Antibody substitutions against a fungal cyanovirin-N domain

The target is a cyanovirin-N domain-containing protein from the Hypocreomycetidae, and our sequence may be just one domain of it. The site spans several strands and loops, mixing charged side chains with nonpolar patches.

Target sequence: MHFTSITAVVLATLATGTQAWQVTAYNNVGNCKANRQSTYRIISGAGNNEACINFSGGNANTKCTEYLNGGTSNRGCNGGFDVRSMIQEAGNCIVYDSPNCGGRYQDSNGPTNRACASLERYKWGNIKSFKCRGCKNRTPYYEV

The binder is an antibody Fv, numbered sequentially along each chain.

Starting design: VH: EVQLVESGGGLVQPGGSLRLSCAASGFTIESSTIHWVRQAPGKGLEWVGLIFPSVGGAIYDPKFQDRATISADNSKNTAYLQMNSLRAEDTAVYYCARDLRHFLAYWGQGTLVTVSS VL: DIQMTQSPSSLSASVGDRVTITCRASRDIDDWLNWYQQKPGKAPKVLIYYADDLEEGVPSRFSGSGSGTDYTLTISSLQPEDFATYYCLQSYDTPLTFGQGTKVEIK

At the outset, the heavy-chain loops meet target residues including Lys63, Tyr67, Glu89 and Arg114, while the light-chain loops cover target Cys32 to Arg36 and Thr112 to Arg114. Every structure and binding effect here is a computed prediction, with no experiment behind it.

1. We begin with heavy-chain phenylalanine 52 to tyrosine, light-chain aspartate 30 to isoleucine and light-chain tyrosine 50 to aspartate. This mutant is predicted to bind less avidly than the starting design. Originally, Phe52 rests against target Gln22, Glu89 and Ala90, while Asp30 and Tyr50 both engage target Lys33. The mutant cannot be placed reliably on the target, and we cannot say which substitution is responsible.

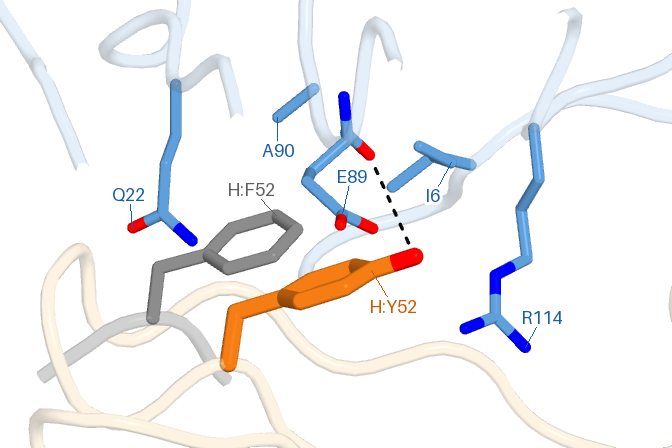
Heavy-chain phenylalanine 52 to tyrosine near target Gln22, Glu89 and Ala90, with the old side chain gray, the new one orange and target residues blue. Throughout, dashed lines are the polar contacts of just the one model drawn; some don't hold up in repeat predictions, and the text doesn't count them.

2. Next come heavy-chain alanine 58 to glutamine, arginine 101 to asparagine and histidine 102 to lysine. Predicted affinity falls sharply, and the docking becomes uncertain. Ala58 has no lasting contact to lose, but Arg101 hydrogen-bonds to the backbone of target Gly70, and His102 to target Glu89 and Arg114. Disturbing that pair in CDR-H3 is a plausible cause, though no substitution is isolated.

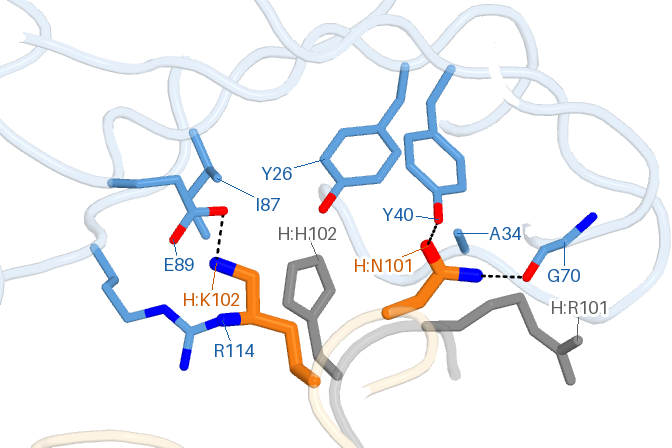
Heavy-chain arginine 101 to asparagine and histidine 102 to lysine, with target Ala34, Gly70, Glu89 and Arg114.

3. With heavy-chain aspartate 99 to tyrosine, the binder's hold is expected to loosen greatly. Asp99 only grazes target Arg114, and the mutant has no dependable binding geometry. So faint a contact hardly explains the loss. Perhaps the negative charge complements the arginine, or a bulky ring distorts CDR-H3.

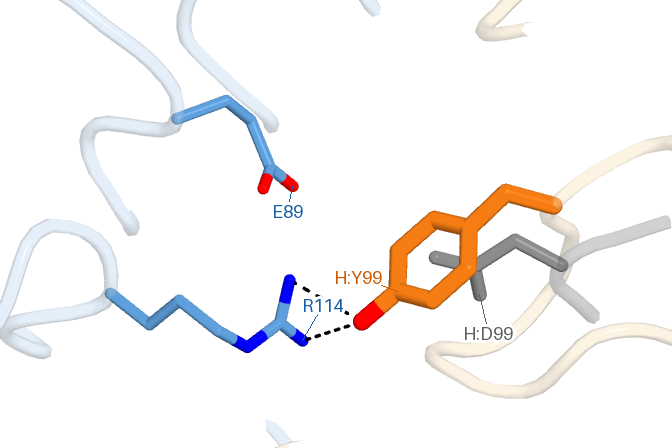
Heavy-chain aspartate 99 to tyrosine, with target Glu89 and Arg114.

4. Changing heavy-chain phenylalanine 52 to glutamine gives a mutant predicted to bind far less avidly. The phenyl ring lies against target Gln22, Glu89 and Ala90, whereas the glutamine version finds no convincing placement. Even polar residues have nonpolar carbons to cover, and a flat ring probably does that better than a flexible amide.

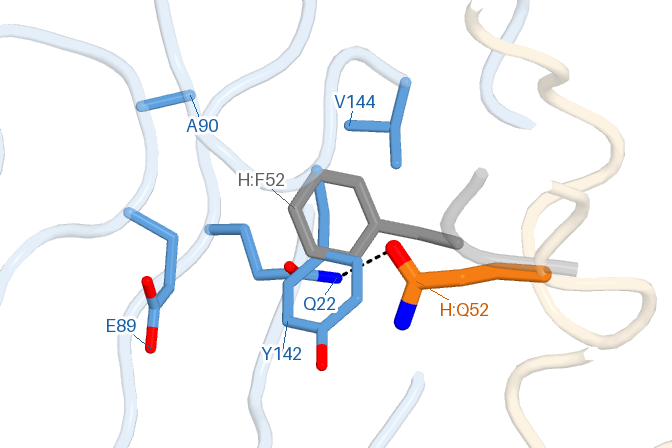
Heavy-chain phenylalanine 52 to glutamine, with target Gln22, Glu89 and Ala90.

5. For heavy-chain serine 31 to proline, predicted affinity improves, and this becomes the best design so far. Both residues touch target Thr65 and make a backbone hydrogen bond to target Tyr67, so the contacts do not explain the gain. Proline restricts the backbone and may hold CDR-H1 in a shape ready for binding.

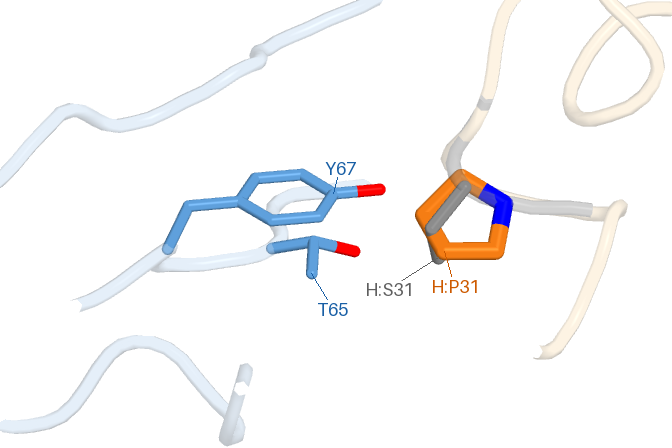
Heavy-chain serine 31 to proline, with target Thr65 and Tyr67.

6. With Pro31 in place, heavy-chain arginine 101 to leucine is expected to loosen the hold. Leucine keeps the packing against target Ala34, Tyr40 and Gly70 and removes a positive charge near target Arg36, but it cannot hydrogen-bond to the Gly70 backbone. The binder moves, losing the salt bridge from light-chain Glu56 to target Arg36 while light-chain Thr94 gains a hydrogen bond to target Asn113. Arginine's polar tip seems worth the nearby repulsion.

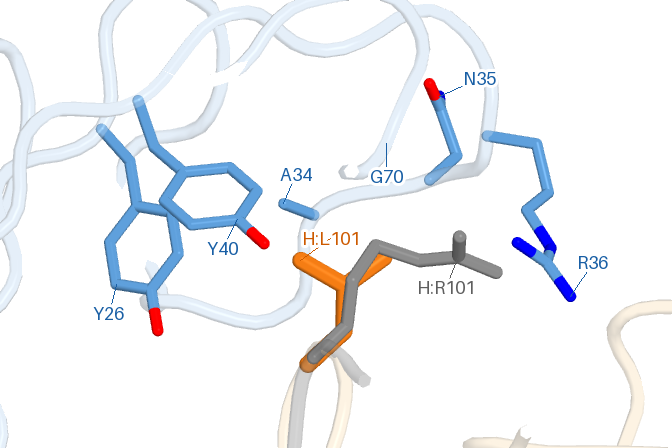
Heavy-chain arginine 101 to leucine, with target Ala34, Arg36, Tyr40 and Gly70.

7. Now take light-chain tyrosine 50 to aspartate by itself. The mutant is predicted to bind far less avidly than the best design so far, with no trustworthy placement. Tyr50 lies along target Lys33 and hydrogen-bonds to the backbone of target Ala34. An acid beside a lysine sounds attractive, but aspartate probably lacks the surface and reach for either job.

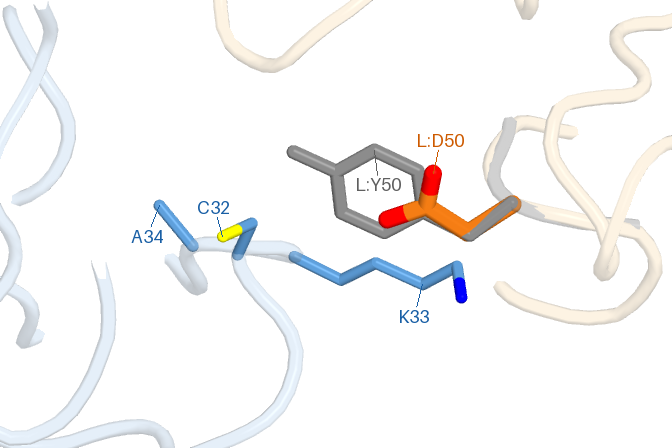
Light-chain tyrosine 50 to aspartate, laid onto the earlier design's pose, with target Cys32, Lys33 and Ala34.

8. With heavy-chain glycine 57 to alanine, computed affinity rises, and we keep the substitution. Glycine makes no persistent contact, and alanine merely brushes target Ala20. However, the binder resettles: heavy-chain Asp99 forms a salt bridge with target Arg114, heavy-chain Ser54 hydrogen-bonds to target Gln22, and light-chain Thr94 to target Asn113. The benefit may therefore be indirect, through a less flexible CDR-H2.

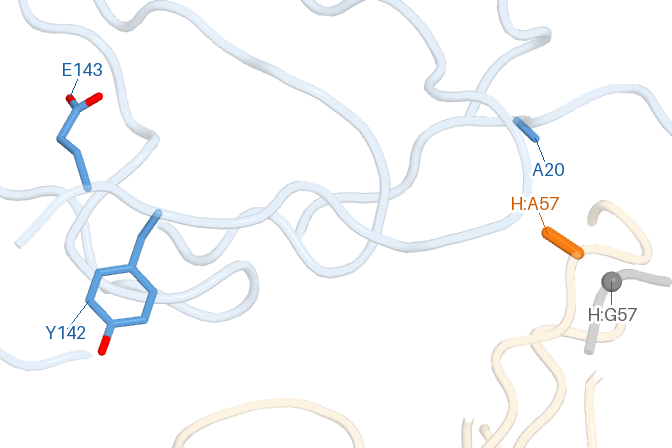
Heavy-chain glycine 57 to alanine, with target Ala20, Tyr142 and Glu143.

9. Once we change heavy-chain valine 55 to isoleucine, the hold is expected to tighten, making this the best design so far. Valine touches target Ala20, and isoleucine extends that contact to target Trp21. It adds one carbon while keeping the branch next to the backbone, which likely lets it cover more surface without disturbing the loop.

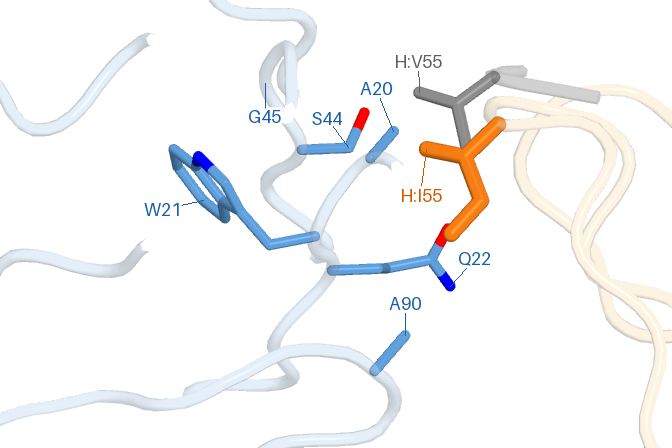
Heavy-chain valine 55 to isoleucine, with target Ala20, Trp21 and Gln22.

10. The mutant taking heavy-chain histidine 102 to glycine is predicted to bind far less avidly. Histidine sits against target Ile87 and Arg114 and hydrogen-bonds to Glu89 and Arg114, whereas glycine scarcely reaches Arg114. The binder shifts, and light-chain Asp93 and Thr94 lose their hydrogen bonds to target Asn113. A new bond from heavy-chain Arg98 to the target Gly71 backbone apparently cannot replace a ring that both fills space and pairs with polar neighbours.

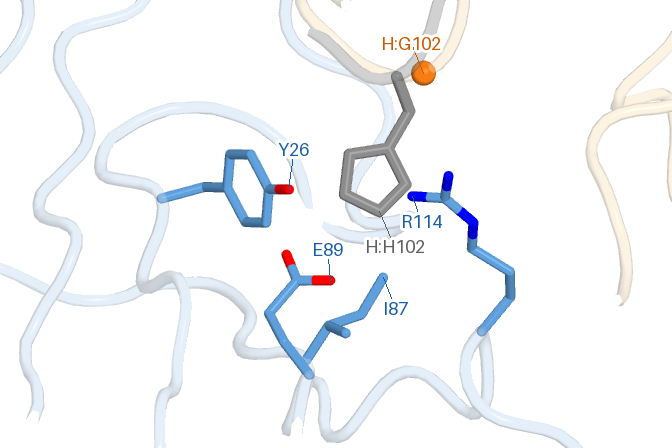
Heavy-chain histidine 102 to glycine, with target Ile87, Glu89 and Arg114.

11. Here we combine heavy-chain proline 53 to threonine, heavy-chain glycine 56 to asparagine and light-chain proline 95 to arginine. Predicted affinity improves, and all three are carried forward. Only Arg95 gains a lasting contact of its own, against target Tyr142, an aromatic partner that can suit arginine. Elsewhere, heavy-chain Pro31 meets target Ile42 and light-chain Trp32 meets target Ile87, while light-chain Asp93 and Thr94 lose contacts around target Thr112 and Asn113. The credit belongs to the combination.

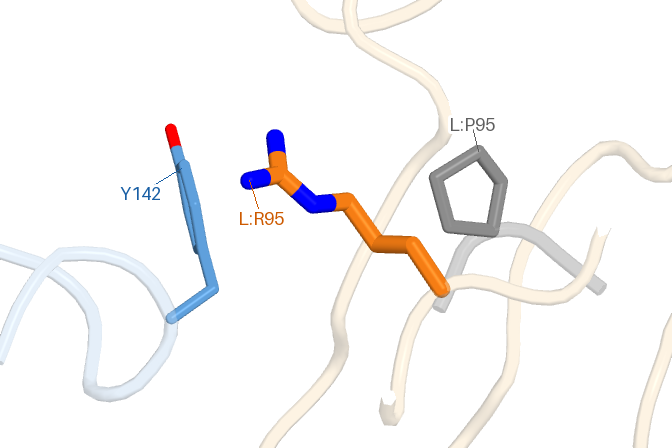
Light-chain proline 95 to arginine, with target Tyr142.

12. With heavy-chain isoleucine 55 to leucine, the modelled hold loosens. Leucine keeps target Ala20 and Trp21 and even adds Gln22. Yet heavy-chain Arg101 leaves target Tyr40, light-chain Tyr50 stops packing against target Ala34, and light-chain Tyr49 loses its hydrogen bond to target Arg36. Moving the branch outward may impair the fit across the interface.

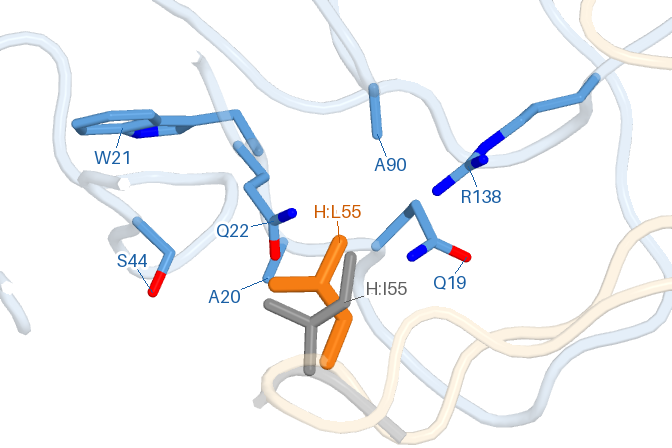
Heavy-chain isoleucine 55 to leucine, with target Ala20, Trp21 and Gln22.

13. Heavy-chain isoleucine 55 to leucine now joins light-chain tyrosine 50 to phenylalanine and light-chain glutamate 55 to lysine. This mutant is predicted to bind far less avidly than the best design so far. Leucine again adds target Gln22. Phe50 keeps target Lys33 but has no hydroxyl for the Ala34 backbone, and Lys55 loses glutamate's faint contact with target Arg36. As the binder repositions, light-chain Glu56 replaces Tyr49 at Arg36, and light-chain Tyr92 leaves target Thr112. The light-chain substitutions seem to deepen the loss, but we cannot separate them.

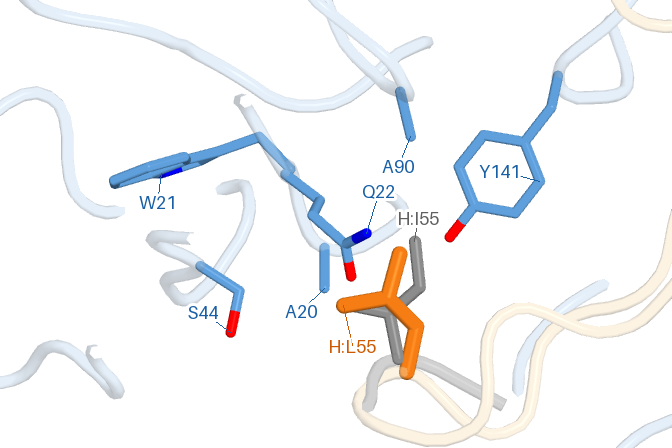
Heavy-chain isoleucine 55 to leucine in the combined mutant, with target Ala20, Trp21 and Gln22.

14. For heavy-chain proline 31 to glycine, predicted affinity declines. Proline nestles against target Ile42, Thr65 and Tyr67, while glycine only skims Ile42 and Tyr67. Heavy-chain Arg98 gains a hydrogen bond to the target Gly71 backbone, and light-chain Arg95 reaches target Tyr141, but lost packing and added flexibility probably outweigh these.

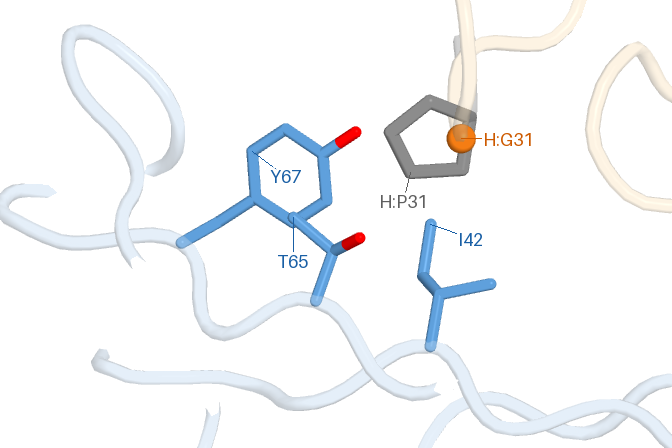
Heavy-chain proline 31 to glycine, with target Ile42, Thr65 and Tyr67.

15. If we instead change heavy-chain proline 31 to leucine, the hold is expected to loosen greatly. Leucine touches target Thr65 and makes a backbone hydrogen bond to Tyr67, but loses the packing against Ile42 and Tyr67. Heavy-chain Ser54 gains a bond to target Gln22, while light-chain Tyr49 and Tyr92 release target Arg36 and Thr112. This patch seems to want proline's compact shape more than hydrophobic bulk.

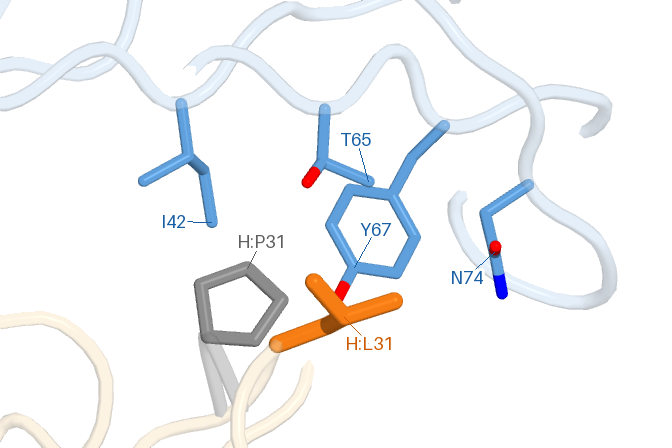
Heavy-chain proline 31 to leucine, with target Ile42, Thr65 and Tyr67.

16. This mutant reverts heavy-chain proline 31 to serine, heavy-chain asparagine 56 to glycine and light-chain arginine 95 to proline. It is predicted to bind less avidly than the best design so far. Serine hydrogen-bonds to target Thr65 and Tyr67 but gives up Ile42, Pro95 loses target Tyr142, and position 56 stays out of contact. Added bonds from heavy-chain Ser54 to target Ser44 and heavy-chain His102 to target Arg114 evidently do not compensate. The result fits the earlier preference for Pro31, so it cannot establish the worth of Asn56 or Arg95.

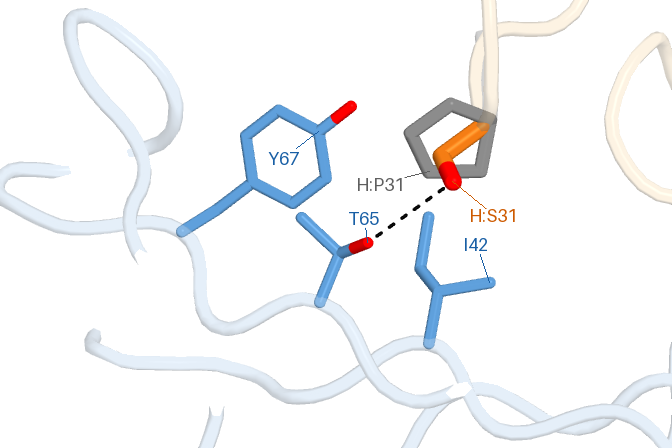
Heavy-chain proline 31 to serine, with target Ile42, Thr65 and Tyr67.

The best design overall is mutant 11, carrying heavy-chain Pro31, Thr53, Ile55, Asn56 and Ala57 with light-chain Arg95. It is predicted to bind far better than the starting design, and its interface is modelled with confidence.

Final design: VH: EVQLVESGGGLVQPGGSLRLSCAASGFTIEPSTIHWVRQAPGKGLEWVGLIFTSINAAIYDPKFQDRATISADNSKNTAYLQMNSLRAEDTAVYYCARDLRHFLAYWGQGTLVTVSS VL: DIQMTQSPSSLSASVGDRVTITCRASRDIDDWLNWYQQKPGKAPKVLIYYADDLEEGVPSRFSGSGSGTDYTLTISSLQPEDFATYYCLQSYDTRLTFGQGTKVEIK

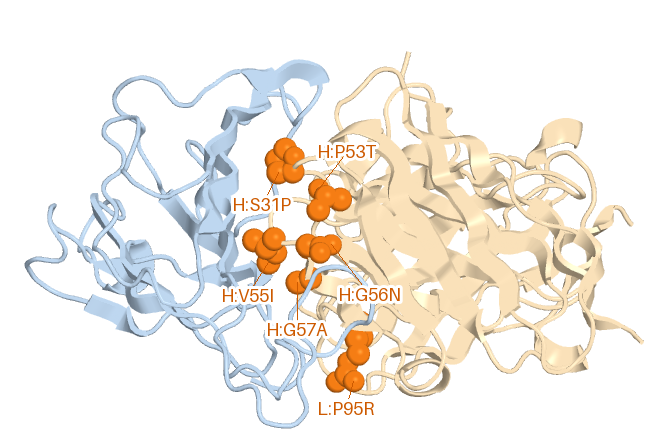
The final complex, with the target pale blue, the binder pale orange and side chains that differ from the start as orange spheres.

So what does this target want? In the heavy chain, the predictions favor a compact, rigid proline at 31 against target Ile42, Thr65 and Tyr67, phenylalanine at 52 beside target Glu89, and isoleucine at 55 against target Ala20 and Trp21, with alanine at 57. In CDR-H3 they favor Asp99 near target Arg114, Arg101 bonding to the backbone of target Ala34 and Gly70, and the His102 ring at target Glu89 and Arg114.

In the light chain, they favor tyrosine at 50, its ring along target Lys33 and its hydroxyl available to Ala34. Asp30 and Trp32 also engage Lys33, Tyr49 holds target Arg36, and Arg95 reaches target Tyr142, though none is tested alone.

The predictions argue against trading the contacting rings for polar chains or glycine, putting bulk at heavy-chain 31 or 99, and choosing a residue by charge alone. Above all, they favor side chains whose shape preserves the fit across both chains, since a contact gained locally can cost others far away.